# Fitting a helical minibinder to a DUF2190 domain

A protein surface made of strands and loops, with acidic and basic side chains mixed among greasy ones, poses an awkward chemical problem. A binder must displace water from it and compensate the polar groups it covers. Here a 90-residue minibinder faces such a surface on a DUF2190 domain-containing protein.

Target sequence: MANENVAVYEPGQDISGRCSAGVTGKRFLKISGNRSSGNVAVAHADAGGRICGVSGRDAASGELVRVMRGSGRVVFVTAAANLAAFQEVEVGTNGQAIVKASGVAVGYAVTAATSGGDAEINLY

Starting binder: DHHYRRLSFRDIKRFMRRNRIHLDDFETMIKDLEYYNKGRRITLRDILRAARHFGRHMYDLVRDILRRYGIRSYRGFKRFFRDFVRWYNQ

Backbone model:
């Protein structure tokens, strides 16, 4: 009847993602393929690439994981470099946060973080 | 009583559709709860906190389910969800 548009997800809502490969919690995620069985498909984001959110916990391939998303939301992401307060970040290896260089900027560190620790990342 | 609204499984499904709550969000929530608590007692407060991650409407729905079905424990919540899934998939 009418060509009504509706929201599929609300802003800042965590959603269910189906892992196409094992993920570690607190890592940047990408969309890894077409939606499967009602869930977005997710995996660790590619180095320097775009993200769909951050993993809420460790999950194996084929498991559901909570995908934390929302522009301006602050979430923990494992750092793979020392980050200064306000440091802009991009995706490093295995979905970890590194200092922004030539990759896509995905957020900034709210406060300093050490390599190997959890960084507070404000998501774009 | 004429002014009470009953909370049937069909009412819950309708609310979920209207508010973009997906059936698998409950399973994801349960996985989170068990992961973060690692064998510790999971309280009703923990259940509500986990529901809030999926938005205000999920929080409100879970709160209403806990209240209306008299659910007092995590085991009771999991039993409710199992029954709801069984009904949902008929």
């Amino acid at each position: 009847m009418a060509n009504e548009n509706v929201a599929v997800y609300e802003p800042g809502q965590d959603i269910s993602g189906r892992c196409s490969a094992g993920v570690t919690g607190k890592r940047f995620l990408k969309i890894s393929g077409n939606r499967s069985s009602g869930n977005v498909a997710v995996a660790h984001a590619d180095a320097g690439g775009r993200i769909c959110g951050v993993s809420g916990r460790d999950a194996a391939s084929g498991e559901l994981v909570r995908v934390m998303r929302g522009s301006g939301r602050v979430v923990f992401v494992t750092a793979a470099a020392n980050l200064a307060a306000f440091q802009e970040v991009e995706v490093g290896t295995n979905g970890q946060a590194i200092v922004k260089a030539s990759g896509v900027a995905v957020g900034y560190a709210v406060t300093a973080a050490t390599s190997g620790g959890d960084a507070e990342i404000n998501l774009y | 009583d004429h002014h009470y609204r009953r909370l049937s499984f069909r009412d819950i499904k309708r609310f979920m559709r209207r508010n973009r709550i997906h059936l698998d969000d409950f399973e994801t929530m349960i996985k989170d709860l068990e992961y973060y608590n690692k064998g510790r007692r999971i309280t009703l407060r923990d259940i509500l906190r986990a529901a809030r991650h999926f938005g205000r409407h999920m929080y409100d729905l879970v709160r209403d389910i806990l209240r209306r079905y008299g659910i007092r424990s995590y085991r009771g919540f999991k039993r409710f969800f199992r029954d709801f899934v069984r009904w949902y998939n008929q």

All structures and mutation effects here are computed, not measured. The starting binder has no reliably predicted position on the target, and each mutant is built on the best design so far and compared with it.

## 1. Y36F+H53R

Problem: What happens when binder helix 2 loses a hydroxyl and helix 3 gains an arginine?

Solution: Y36F+H53R is favored by the calculation and becomes the best design so far. A defined complex appears, with F36 against target R57. Binder R53 lies against target D14 and R66, despite sharing the latter's charge, and forms a backbone-to-backbone hydrogen bond with D14. This pair alone cannot show which mutation deserves credit.

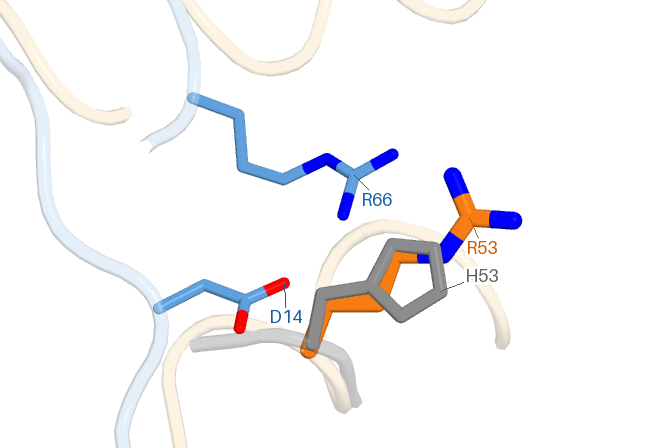
H53R beside target D14 and R66, with the old side chain gray, the new one orange and target residues blue. Here and below, any dashes link polar atoms that lie close in one sampled model; only those that persist from model to model count as bonds in the text.

## 2. Y35F+F36A

Problem: Can two neighboring aromatics in helix 2 be trimmed?

Solution: Y35F+F36A is a predicted loss, leaving the binder's placement uncertain. Y35 had touched target R57 and D58 and hydrogen-bonded to D58. Phenylalanine cannot make that bond, and alanine removes the other ring covering R57, so either could be responsible.

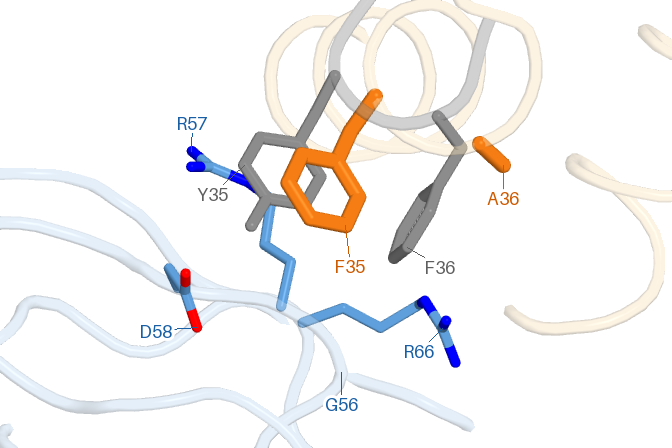
Y35F+F36A near target G56, R57, D58 and R66.

## 3. T28I+F54H

Problem: What if helix 2 becomes greasier and helix 3 more polar?

Solution: The calculation disfavors T28I+F54H and finds no dependable docking. Isoleucine lacks the hydroxyl that bonded T28 to target S16. Histidine may be a poorer fit where F54 rested on target D14, I15 and R66.

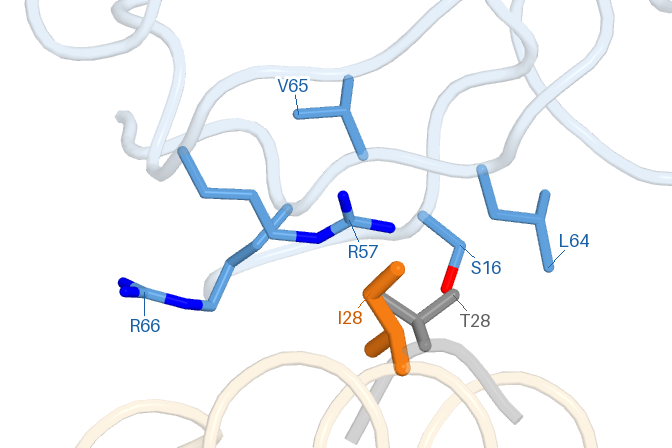
T28I with target S16, L64, V65 and R66.

## 4. F36L+R53A

Problem: Will aliphatic side chains serve at binder positions 36 and 53?

Solution: F36L+R53A is predicted to destabilize the complex greatly, and the arrangement becomes unresolved. Leucine offers target R57 no flat ring, while alanine has little surface to lay against D14 and R66. Their effects cannot be separated here.

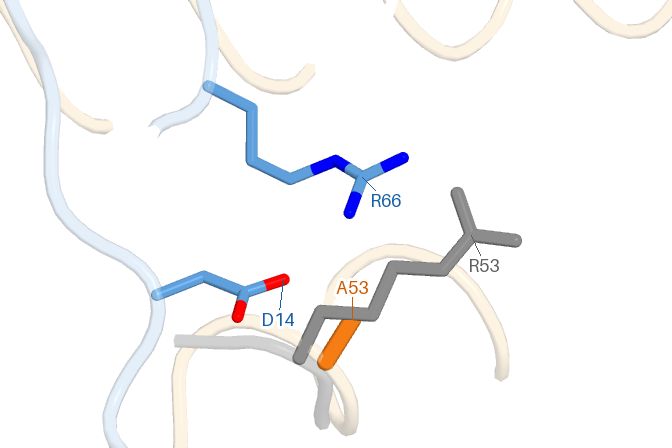
R53A overlaid on the earlier design's pose, with target D14 and R66.

## 5. R20F+Y35E

Problem: How do a loop phenylalanine and a helix 2 glutamate fare?

Solution: R20F+Y35E is disfavored, with no convincing complex modelled. R20 had touched target V6 and V8 and hydrogen-bonded to the A7 backbone, a bond phenylalanine's ring cannot supply. Glutamate removes the Y35 ring and might be repelled by target D58.

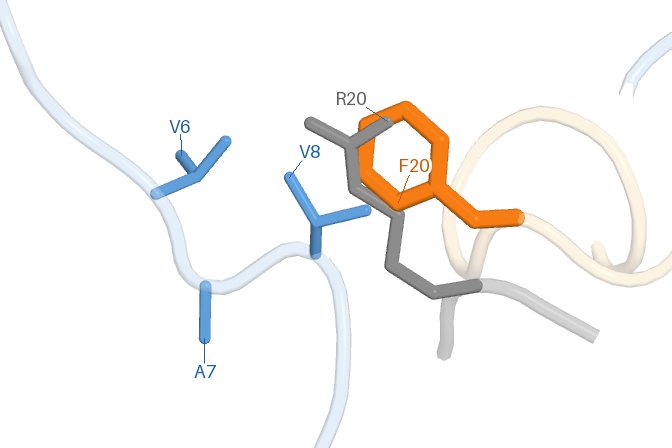
R20F near target V6, A7 and V8.

## 6. K38P

Problem: What does proline do in the loop after helix 2?

Solution: K38P brings a predicted gain and is carried forward. Neither residue touches the target consistently, so contacts do not explain it. Proline restricts the backbone and may steady the loop.

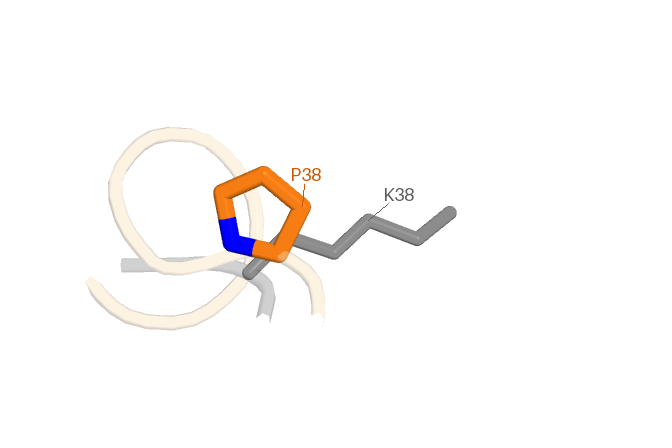
K38P, with no target residue close enough to draw.

## 7. R53E

Problem: Can binder position 53 take the opposite charge?

Solution: R53E produces a large predicted loss, and the binder has no clear placement. An acid might seem a good partner for target R66, but target D14 is also adjacent. Repulsion there, or losing arginine's long packing surface, could outweigh any attraction.

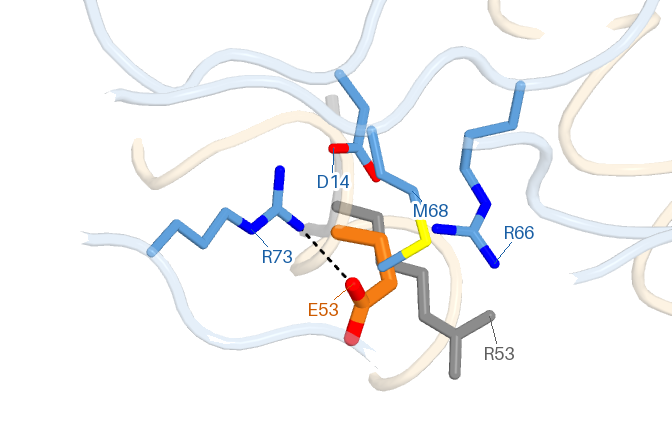
R53E with target D14, R66, M68 and R73.

## 8. D32Q

Problem: Can a neutral amide replace this helix 2 aspartate?

Solution: D32Q is predicted to bind far more weakly, with no trustworthy docking. D32 formed salt bridges with both target R57 and R66. Glutamine is longer and uncharged, so it probably cannot hold the two arginines in the same way.

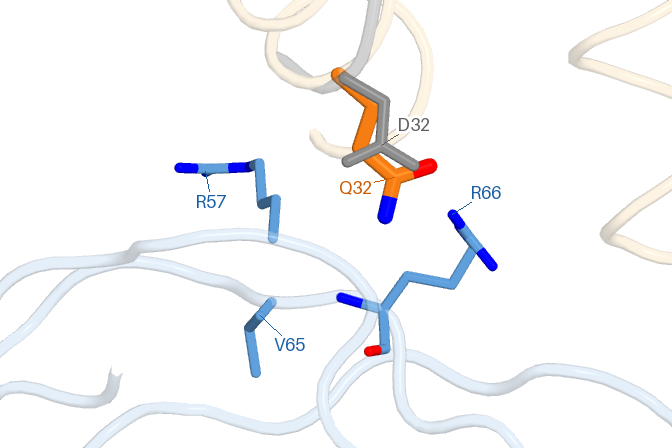
D32Q superimposed on the earlier design's pose, with target R57, V65 and R66.

## 9. F36Y

Problem: What happens if binder position 36 regains its hydroxyl?

Solution: The calculation disfavors F36Y. The complex persists, but packing on target R57 gives way to hydrogen bonds with R66 and the G56 backbone. These may not repay the lost packing and the cost of taking a hydroxyl out of water. This reversal supports a contribution from Y36F in the first mutant.

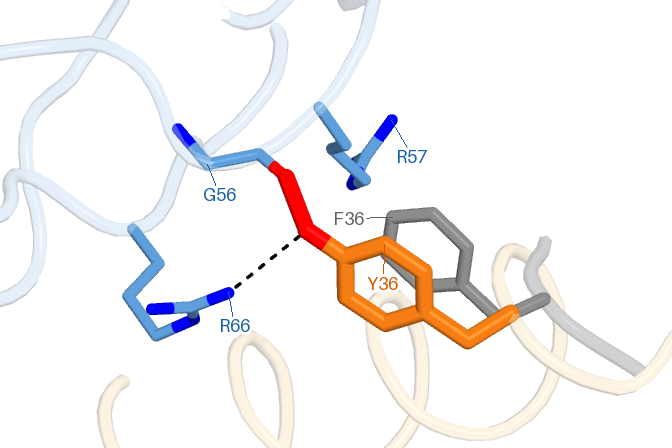
F36Y among target G56, R57 and R66.

## 10. R53Y

Problem: Can an aromatic ring stand in for the helix 3 arginine?

Solution: R53Y is strongly disfavored, and the model cannot place it reliably. Tyrosine has bulk, but lacks the flexibility and positive charge that may suit R53 to its place against target D14 and R66.

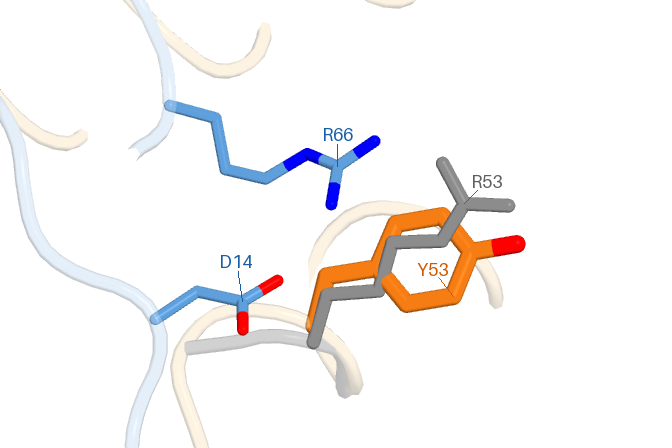
R53Y laid onto the earlier design's pose, with target D14 and R66.

## 11. K31R

Problem: Are lysine and arginine interchangeable here in helix 2?

Solution: K31R is predicted to destabilize the complex. The lysine only grazed target R57, whereas arginine brings its positive charge close to that residue. Repulsion is the likely cost.

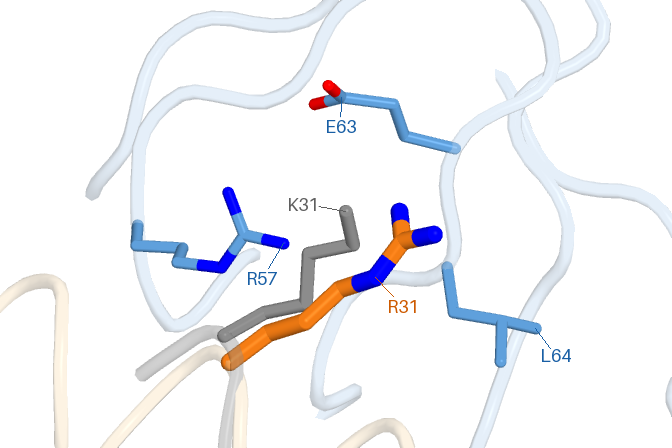
K31R near target R57, E63 and L64.

## 12. H22Q

Problem: What does glutamine do in the loop before helix 2?

Solution: H22Q is predicted to bind much more tightly and becomes the best design so far. Histidine only brushed target G38, but glutamine packs against it and hydrogen-bonds to its backbone. Glycine leaves its backbone accessible, and a flexible amide seems well suited to reaching it.

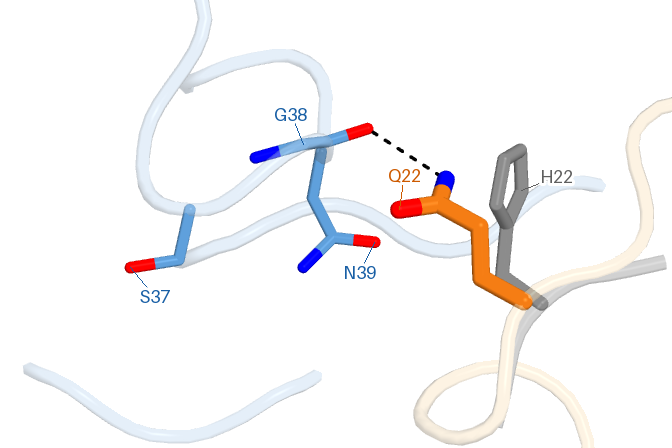
H22Q beside target S37, G38 and N39.

## 13. Q22N+R53K

Problem: Can close chemical relatives fill binder positions 22 and 53?

Solution: Q22N+R53K gives a predicted loss. Asparagine, one carbon shorter, loses the hydrogen bond and only skims target G38 and N39. Lysine keeps arginine's contacts with target D14 and R66. That points toward position 22, although neither mutation is tested alone.

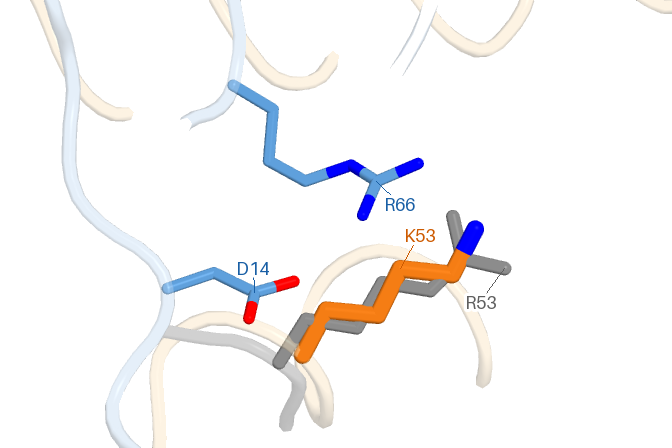
R53K with target D14 and R66.

## 14. Y74F

Problem: Does this helix 5 hydroxyl matter?

Solution: Y74F leaves predicted binding essentially unchanged and is not kept. Neither ring makes lasting contact with the target, which fits the neutral result.

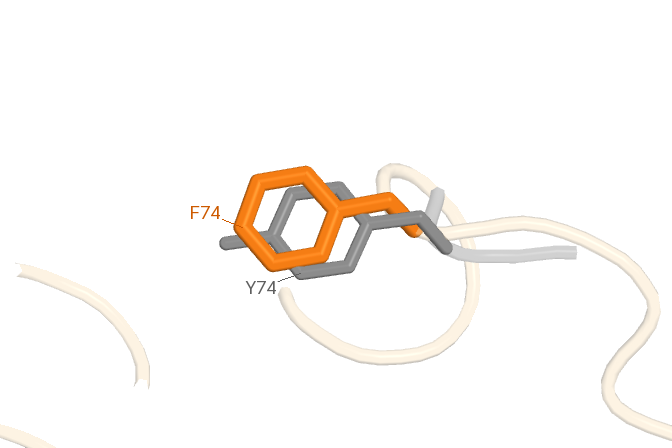
Y74F, with no target residue near enough to show.

## 15. T28Q

Problem: Can a longer polar side chain replace this helix 2 threonine?

Solution: The calculation strongly disfavors T28Q and yields no well-defined complex. T28 hydrogen-bonded to target S16 while nestling against S16 and R66. Glutamine can form hydrogen bonds too, but is probably too long for this spot.

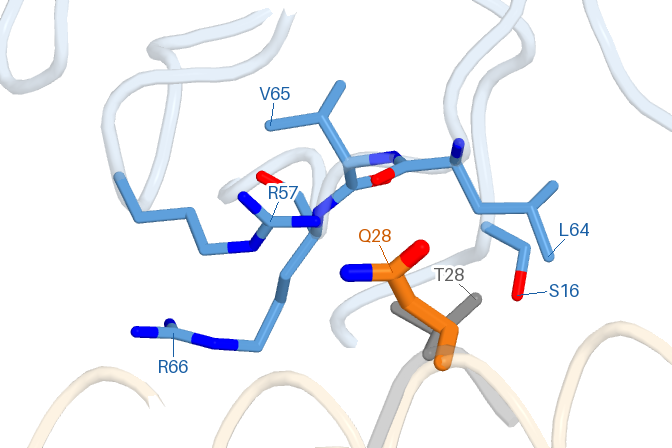
T28Q overlaid on the earlier design's pose, with target S16, L64, V65 and R66.

## 16. F54N

Problem: How does a small amide fare at binder position 54?

Solution: F54N causes a large predicted loss, and the docking becomes uncertain. F54 covered target D14, I15 and R66, with a backbone hydrogen bond to Q13. Asparagine offers much less nonpolar surface, which probably matters especially against I15.

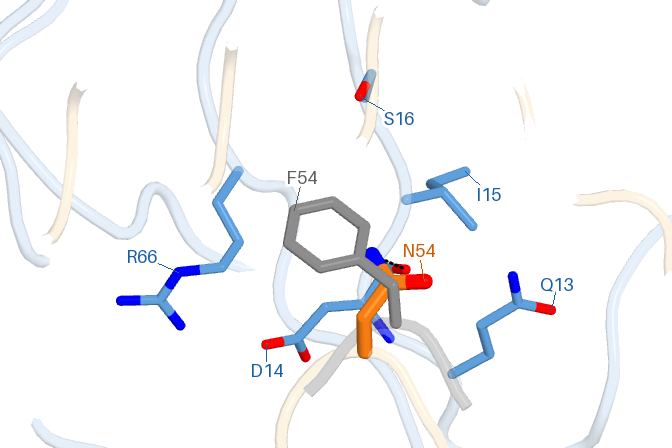
F54N with target Q13, D14, I15 and R66.

## 17. F54G

Problem: What if position 54 has no side chain?

Solution: F54G is predicted to destabilize the complex severely, leaving no credible placement. Glycine removes the ring's packing on target D14, I15 and R66 and may loosen helix 3. Alongside F54N, this suggests that a large hydrophobic side chain is needed.

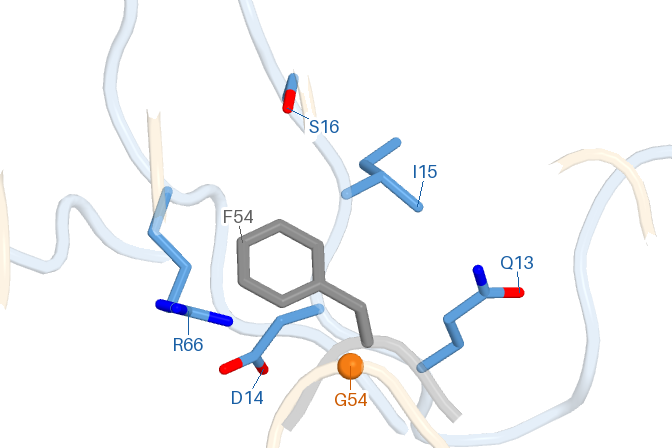
F54G with target Q13, D14, I15 and R66.

## What this target wants

The best design overall carries H22Q+Y36F+K38P+H53R. It has a confidently modelled interface and is far more favored by the calculation than the start.

Final binder: DHHYRRLSFRDIKRFMRRNRIQLDDFETMIKDLEYFNPGRRITLRDILRAARRFGRHMYDLVRDILRRYGIRSYRGFKRFFRDFVRWYNQ

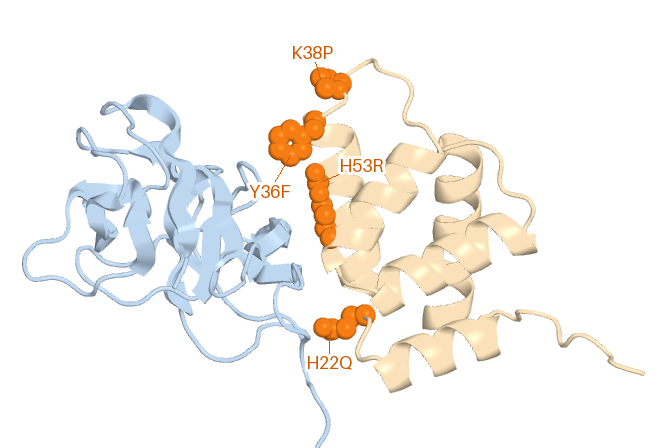
The final complex, with the target pale blue, the binder pale orange and side chains that differ from the start as orange spheres.

The predictions favor an interface built around target R57 and R66. Binder D32 pairs with both, F36 covers R57, and Y35 packs on R57 while hydrogen-bonding to D58. Compact, polar T28 meets target S16. On helix 3, they favor hydrophobic F54 against I15 and a long, positive side chain at 53 beside D14, preferably arginine, though lysine keeps the contacts.

In the binder's loops, Q22 reaches the target G38 backbone, and P38 helps without steady contact. Binder D24 also forms a salt bridge with target R18, D25 hydrogen-bonds to S16 and E27 packs on L64, but none was varied.

The predictions argue against an amide at binder position 28 or 32, arginine at 31, a hydroxyl on the ring at 36, glutamate or tyrosine at 53, and a small side chain at 54.